# Substitutions in a minibinder against an ABC transporter ATP-binding protein

The target was an ABC transporter ATP-binding protein from Bacteroidota.

Target sequence: MINSLRLDSVDLSFGKNKILSNVNFTCNTGEILAIFGRNGSGKSTLLKIMFGTLKPNKIEFYINNGKIEKISTKNKLIAYLPQASFLPKDITVRRIISMYFSDGETQDKIFYSPLINKIENQRLGTLSLGEQKYLEFLLIINLNHPFILLDEPFAMIEPLYIESIKDILTKYKNDKGIIITDHYYRDVFEIANKKIIIKDGTSYEILNLNELCDYGYIPLKKN

Starting minibinder: MEDYYELSLEELKEALLEAYKKGEDFIEAYMYLANSEDEEKEKEAKKLMVELVDKKEEELEKLR

Modelled complex:
């Protein structure tokens, strides 16, 4: 099934501090949209607004051409991987997987992913930050939502497992629209087929790595 | 169900338990509560998740 997501505008201020004022984009089934921006540009804030845990001043947000009047869980349209851990510490990896998914097919996809058999009997509180982020990614990406928001899925992940995440994203986009932010901009550029950058509350479409320098996201290369 | 960030802590606990009992929306409700900007709501959601996982394990052991 082909689904469409469109943000025409979003407006958010914290007091006098305007965070988002002119952001627009689309993301359809089969697309990975990358959102770039420096720390404090409002990327994580934007994802929270789209997920519905943060209320904007104004928004024009559409899924399948239907205006989203209230961004709520009842729609089951958007799954979200936050920067911060969302899992309790006193549960084992095996048990949280079983709590998220009752079907054997989905559980098997996660249990046979790299790393998981190594940690499956550990409590979540004993995992490294990278191990926890990787597990959380696997839980979120395997939910049945047509749209997935990923806030820094590569953070703290060992390089070997970054390739596993990229392979999963490339495969799963066939059924999903995926929106990703990450500091690993080369890895993101490799898999994303649409790219924007947020600067001063405004979004701009970009095509190549050099434009990241032009917007001051990464430093100019020497020599 | 209403926007989760508009509910009181007690209303959220009841909504999460109801979602679990019905077998619908539980993970959805959990994700909103665990990602809330309200530290008390986040802590309570995580505590309830642990309790429900423990209850599920106990029920499976009875079938043995």
């Amino acid at each position: 099934m082909i689904n469409s997501l469109r943000l025409d505008s979003v407006d958010l201020s914290f007091g006098k501090n305007k965070i988002l004022s002119n952001v627009n984009f689309t993301c359809n089934t089969g697309e990975i949209l990358a959102i770039f921006g420096r720390n404090g540009s409002g990327k994580s804030t934007l994802l929270k607004i789209m997920f519905g845990t943060l209320k904007p001043n104004k928004i024009e947000f559409y899924i399948n051409n239907g205006k989203i009047e209230k961004i709520s869980t009842k729609n089951k349209l958007i799954a979200y991987l936050p920067q911060a851990s969302f899992l309790p510490k006193d549960i084992t990896v095996r048990r949280i997987i079983s709590m998220y998914f009752s079907d054997g097919e989905t559980q098997d996809k996660i249990f046979y992913s790299p790393l998981i058999n190594k940690i499956e009997n550990q409590r979540l509180g004993t995992l490294s930050l990278g191990e926890q982020k990787y597990l959380e990614f696997l839980l979120i990406i395997n939910l049945n939502h047509p749209f997935i928001l990923l806030d820094e899925p590569f953070a703290m992940i060992e390089p070997l497992y970054i390739e596993s995440i990229k392979d999963i994203l490339t495969k799963y986009k066939n059924d999903k629209g995926i929106i990703i932010t990450d500091h690993y901009y080369r890895d993101v550029f490799e898999i994303a087929n649409k790219k924007i950058i947020i600067k001063d509350g405004t979004s701009y479409e970009i095509l190549n790595l050099n434009e990241l320098c032009d917007y001051g996201y990464i430093p100019l290369k020497k020599n | 169900m209403e926007d989760y960030y508009e509910l009181s802590l007690e209303e959220l606990k009841e909504a999460l338990l109801e979602a679990y009992k019905k077998g619908e929306d539980f993970i959805e409700a959990y994700m909103y509560l665990a990602n809330s900007e309200d530290e008390e709501k986040e802590k309570e959601a995580k505590k309830l998740m642990v309790e429900l996982v423990d209850k599920k394990e106990e029920e499976l052991e009875k079938l043995r």

All structures and binding outcomes here were computed, and none was tested by experiment.

## Met1 to Trp, Ala34 to Asp, Val50 to Gln

With tryptophan in place of the binder's Met1, aspartate in place of Ala34 and glutamine in place of Val50, predicted affinity sank far below that of the template, the best design so far and initially the starting sequence. No reliable complex emerged. Met1 had touched target Lys74, Ala34 had grazed Phe86, and Val50 had rested against Pro88 and Ile91. Polar groups at the latter two greasy sites may have been costly, but no substitution was isolated.

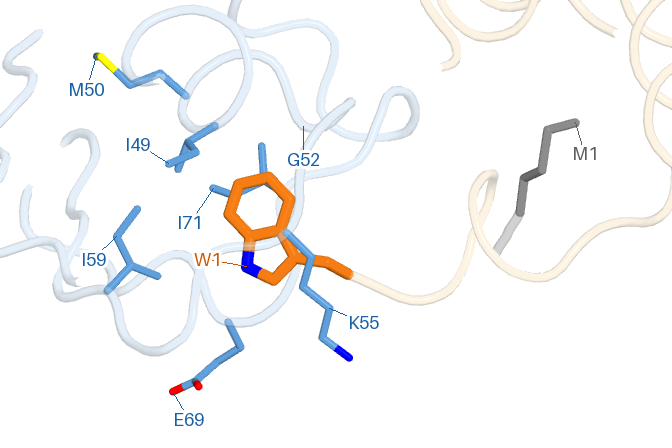
Tryptophan in place of binder Met1, laid onto the template's pose near target Gly52, Lys55 and Ile71, with the old side chain gray, the new one orange and target residues blue. These views use one predicted model apiece and draw its polar contacts as dashes; the text follows the consensus of the predictions, so the two can differ.

## Asp3 to Thr, Ala34 to Phe, Lys56 to Ile

The variant with threonine in place of Asp3, phenylalanine in place of Ala34 and isoleucine in place of Lys56 was predicted to be a far weaker binder, with no dependable pose. Asp3 had only brushed target Lys70. Isoleucine could not reproduce Lys56's hydrogen bond to the target's Ser98 backbone, and a ring at 34 may have crowded target Phe86.

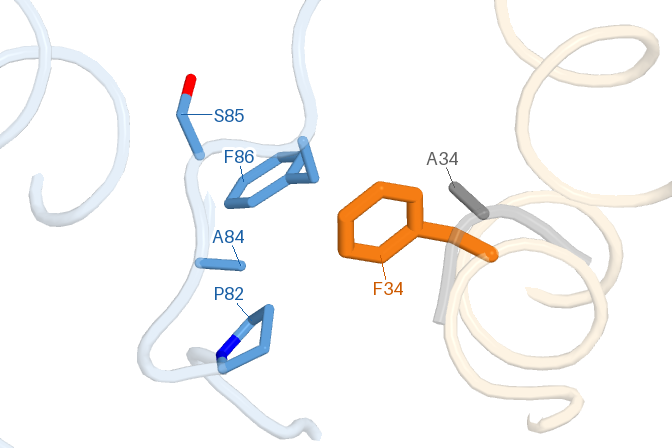
Phenylalanine in place of binder Ala34, with target Pro82, Ala84, Ser85 and Phe86.

## Tyr30 to Lys

Set against the template, the variant with lysine in place of Tyr30 was far inferior in modelled binding. Its placement became uncertain. This helix 2 tyrosine had hydrogen-bonded to the backbone of target Phe86. The result suggested that a rigid ring holding a hydroxyl in position did something a flexible, charged chain could not.

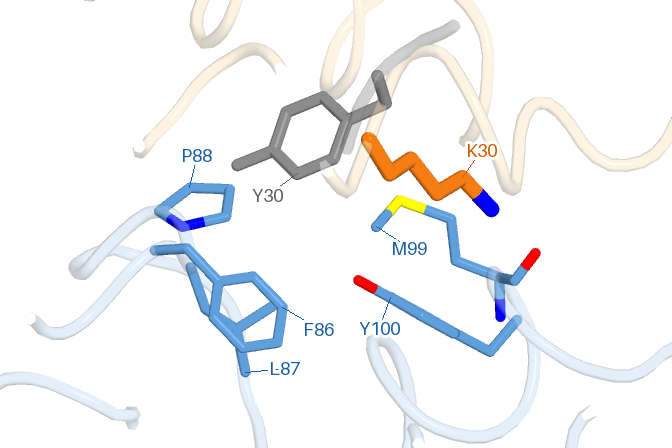
Lysine in place of binder Tyr30, with target Phe86, Leu87, Pro88, Met99 and Tyr100.

## Asp25 to Ala, Met31 to Lys, Lys56 to Tyr

Given alanine in place of Asp25, lysine in place of Met31 and tyrosine in place of Lys56, the binder was expected to bind much less readily, and it found no credible pose. The template's Asp25 salt bridge to target Lys76 and Lys56 bond to Ser98 both involved replaced side chains. Met31 had nestled among target Phe86, Tyr100 and Ile140, where burying a charge was a plausible, though unisolated, liability.

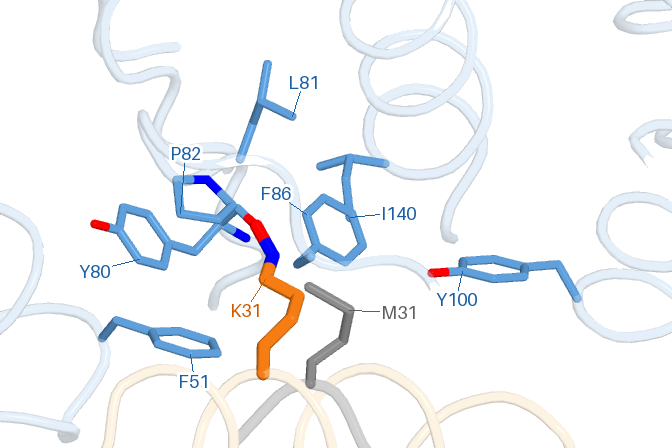
Lysine in place of binder Met31, with target residues including Phe86, Tyr100 and Ile140.

## Tyr5 to Trp, Ile27 to Leu, Glu28 to Leu

For tryptophan in place of Tyr5, leucine in place of Ile27 and leucine in place of Glu28, the computed verdict was a severely impaired binder. Trp5 kept target Lys55 but traded Gly52 for Ile71, while Leu27 kept Tyr100 and added Leu143. Leu28 touched target Phe51, Asn75 and His145 but lacked the glutamate's hydrogen bond to His145. Binder Asp25 also lost its salt bridge to Lys76. The new hydrophobic contacts apparently did not repay the polar losses.

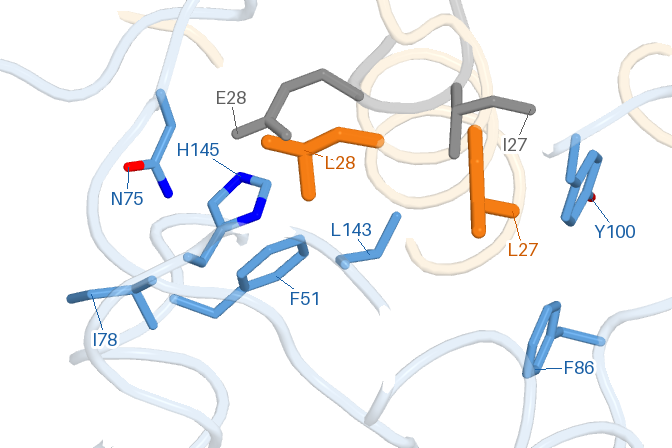
Leucines in place of binder Glu28 and Ile27, with target Phe51, Asn75, Tyr100, Leu143 and His145.

## Ile27 to Phe

With phenylalanine in place of Ile27, predicted affinity stayed about level with the template. Either side chain leaned on target Tyr100. Nearby, binder Met31 exchanged target Ile140 for Phe51, and binder Glu28 slipped off Lys76. The site seemed to accept a larger hydrophobe without rewarding it.

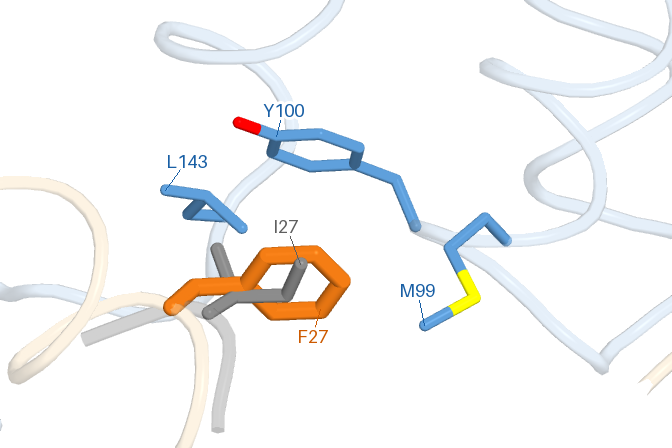
Phenylalanine in place of binder Ile27, with target Met99, Tyr100 and Leu143.

## Met1 to Tyr

The variant with tyrosine in place of Met1 was predicted to bind much like the template. Its contact moved from target Lys74 to Thr73, an even exchange consistent with a loosely held terminus.

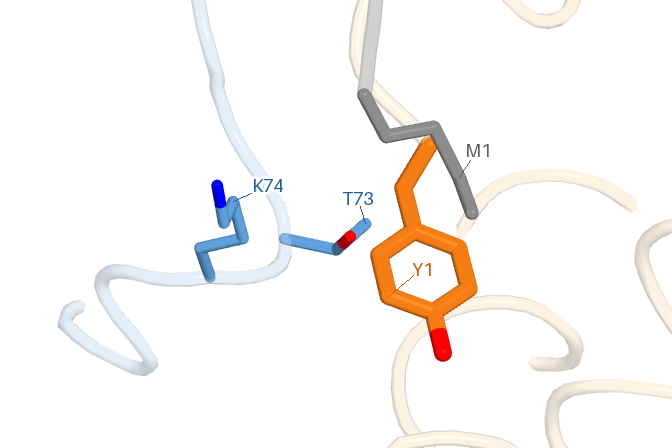
Tyrosine in place of binder Met1, with target Thr73 and Lys74.

## Val53 to Arg

Compared with the template, the variant with arginine in place of Val53 was essentially indistinguishable in modelled binding. This helix 3 valine had sat against target Ile91, Arg95 and Met99. Arginine kept Ile91, gained a salt bridge and hydrogen bond to Asp90, and bonded to Arg95 through its own backbone. Losses probably offset this: binder Tyr20 left target Met99, Lys56 released Ser98, and Glu57 lay less closely against Arg95.

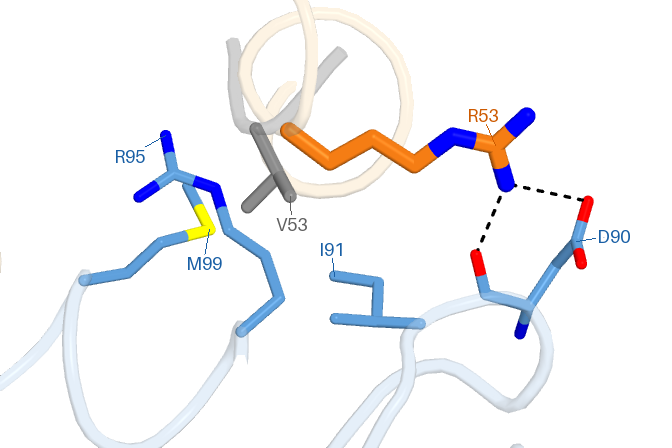
Arginine in place of binder Val53, with target Asp90, Ile91, Arg95 and Met99.

## Glu37 to Asp

With aspartate in place of Glu37, the binder was expected to bind about as before. The shorter acid in this loop still formed the salt bridge to target Lys48, although binder Glu28 lost touch with Lys76. Charge seemed to matter more than reach here.

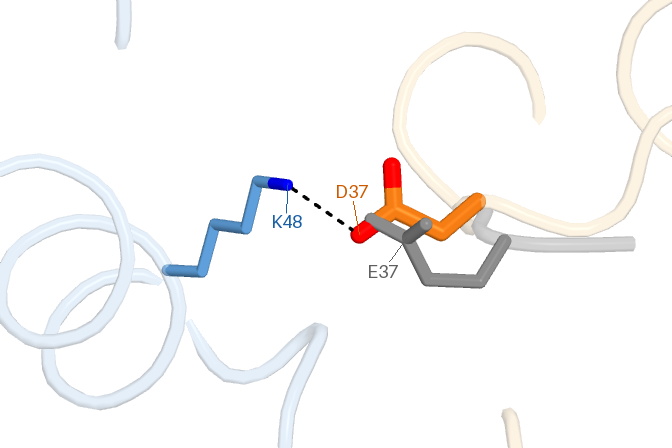
Aspartate in place of binder Glu37, with target Lys48.

## Asp3 to Glu

Glutamate in place of Asp3 gave an improved binder in the prediction, and this variant became the template. Aspartate had scarcely reached target Lys70, whereas glutamate lay against it. Binder Tyr4 also gained target Ile71, though Tyr20 lost Met99. The extra methylene probably helped seat the N-terminal loop.

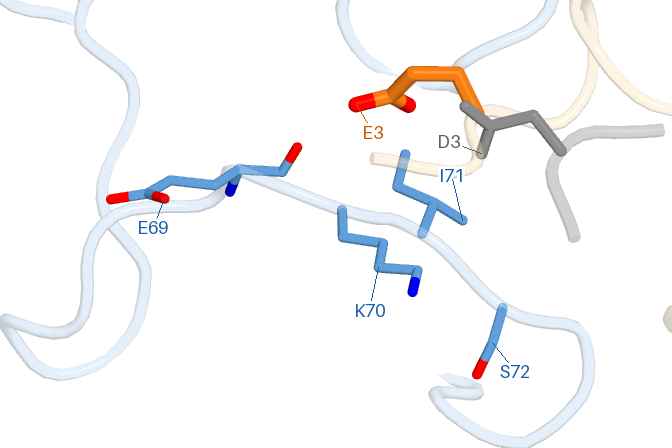
Glutamate in place of binder Asp3, with target Glu69, Lys70, Ile71 and Ser72.

## Asn35 to Phe

With phenylalanine in place of Asn35, predicted affinity fell below the new template's. The ring kept asparagine's partners, target Tyr80 and Pro82, and added Phe51 and Phe86. However, binder Met31 lost Phe86 and Tyr100 while picking up Leu143, and the binder's Tyr5 and Tyr32 contacts shifted too. The bulky ring may have displaced a better-placed neighbour on helix 2.

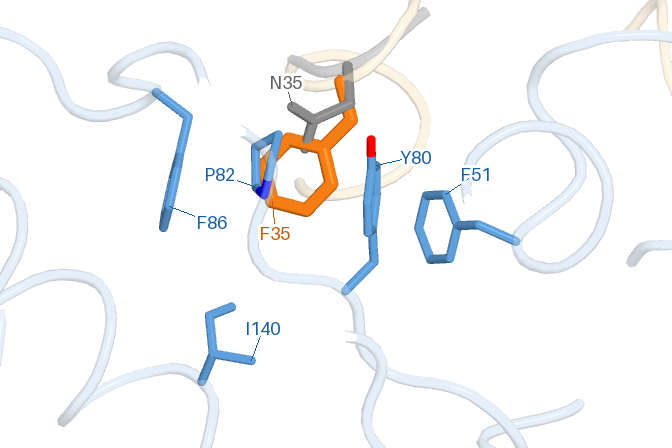
Phenylalanine in place of binder Asn35, with target Phe51, Tyr80, Pro82, Phe86 and Ile140.

## Glu3 to Leu, Ala15 to Leu, Met31 to Trp

The variant with leucine in place of Glu3, leucine in place of Ala15 and tryptophan in place of Met31 was predicted to be a much weaker binder, lacking a trustworthy pose. It gave up the acid beside target Lys70, while Ala15 in helix 1 had made no lasting target contact. Tryptophan may have overfilled methionine's site among target Phe86, Tyr100 and Ile140, but the effects could not be separated.

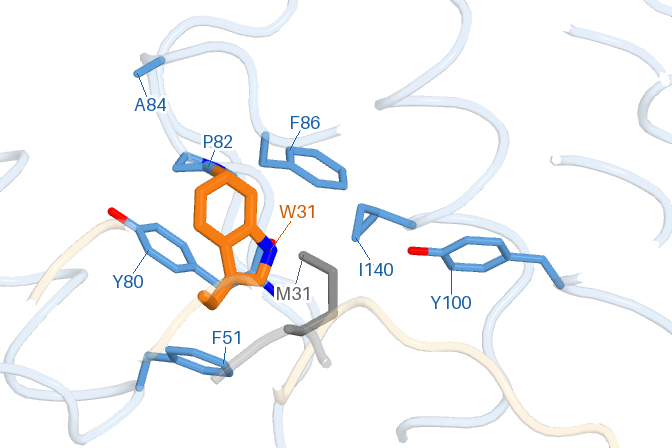
Tryptophan in place of binder Met31, with target residues including Phe51, Phe86, Tyr100 and Ile140.

## Asp25 to Ser

Set against the template, the variant with serine in place of Asp25 was inferior in computed binding. The aspartate, just before helix 2, had formed a salt bridge with target Lys76, which the short, neutral serine only skimmed. Binder Met31 also lost Tyr100. New hydrogen bonds from binder Glu3 and Tyr4 to target Ile71 and Thr73 apparently did not compensate.

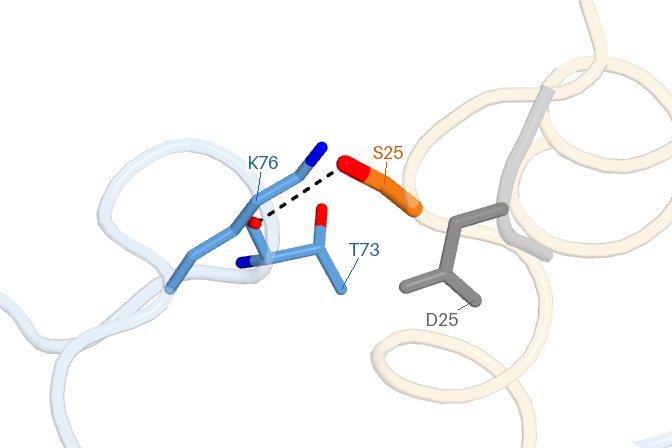
Serine in place of binder Asp25, with target Thr73 and Lys76.

## Glu2 to Lys, Ala29 to Val, Glu57 to Asp

With lysine in place of Glu2, valine in place of Ala29 and aspartate in place of Glu57, the binder was expected to bind more readily, and all three were carried into the template. Lys2 gave up a backbone hydrogen bond with target Ile71, and neither it nor Val29 touched the target steadily. Asp57 kept the salt bridge to target Arg95 with less side-chain contact. Binder Glu3 gained Ser72 and Asn35 gained Phe51, while Tyr5 left the target's Thr53 to Lys55 stretch. These shifts did not clearly explain the gain, and no single substitution could be credited.

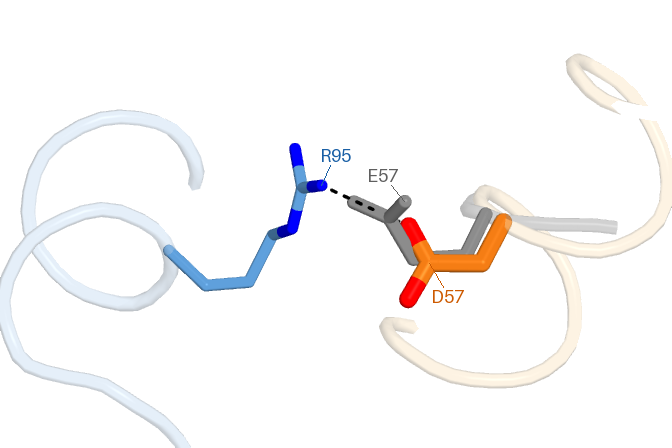
Aspartate in place of binder Glu57, with target Arg95.

## Glu28 to Ala, Tyr30 to Lys, Val53 to Glu

For alanine in place of Glu28, lysine in place of Tyr30 and glutamate in place of Val53, the predicted verdict was a badly impaired binder. No convincing complex formed. Lys30 alone had done as much to an earlier template and may have sufficed. Removing the hydrogen bond to target His145 and putting an acid beside Ile91, Arg95 and Met99 therefore could not be judged separately.

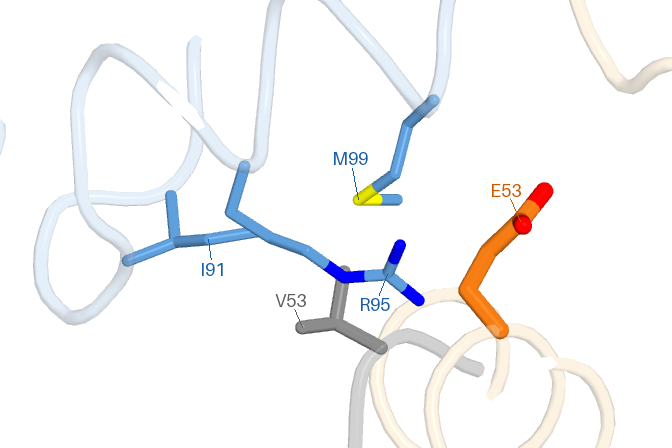
Glutamate in place of binder Val53, with target Ile91, Arg95 and Met99.

## Phe26 to Ile

With isoleucine in place of Phe26, predicted affinity dropped below the template's. Both residues touched target Met99, and the only contact lost was a distant one, between binder Glu3 and target Ser72. The contacts explained little, though a flat ring may have suited the methionine better than a branched chain.

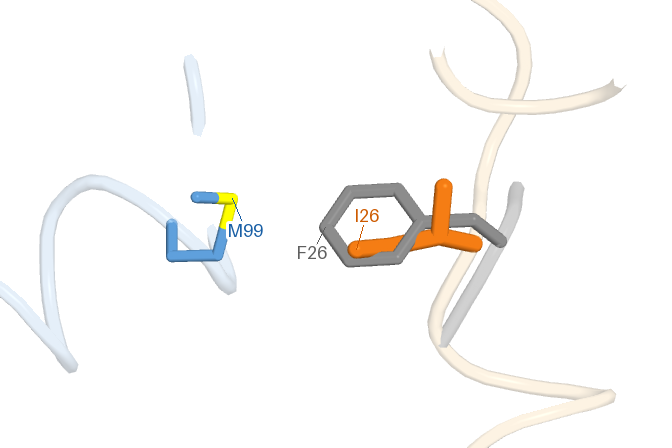
Isoleucine in place of binder Phe26, with target Met99.

## What the target wanted from a binder

The best design carried Lys2, Glu3, Val29 and Asp57. It had a confidently modelled interface and was predicted to bind better than the starting design.

Final sequence: MKEYYELSLEELKEALLEAYKKGEDFIEVYMYLANSEDEEKEKEAKKLMVELVDKKDEELEKLR

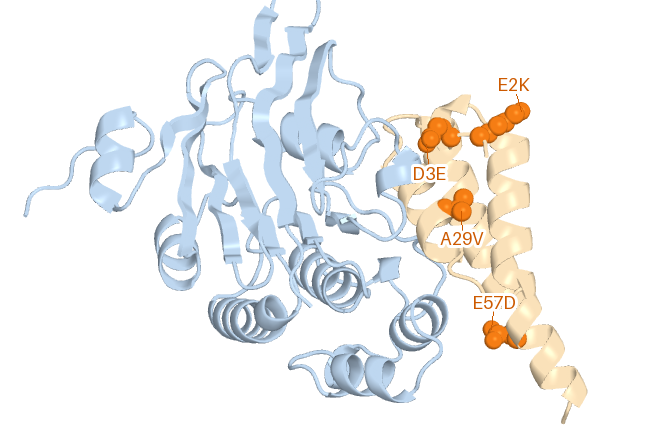
The whole final complex, with the target pale blue, the binder pale orange and side chains that differ from the start as orange spheres.

The predictions favored a hydrophobic centre built from helices 2 and 3. On helix 2, that meant Phe26 against target Met99, isoleucine or phenylalanine at 27 against Tyr100, and Tyr30 bonded to the Phe86 backbone. Met31 sat among target Phe86, Tyr100 and Ile140, with small Ala34 and Asn35 nearby. On helix 3, Lys46, Met49, Val50 and Val53 covered the target surface around Pro88, Ile91 and Met99, with arginine tolerated at 53.

Around that centre, the predictions favored acids facing the target's basic residues: glutamate at 3 by Lys70, aspartate at 25 by Lys76, and either acid at 37 by Lys48 and at 57 by Arg95. Binder Glu28 supplied the hydrogen bond to target His145.

They disfavored lysine at 30, phenylalanine at 35, serine at 25 and isoleucine at 26. Charge or bulk at 31 and 34, and removal of Glu28, looked risky but were tried only in combination. Added contacts offered no predicted benefit when established ones were lost in exchange.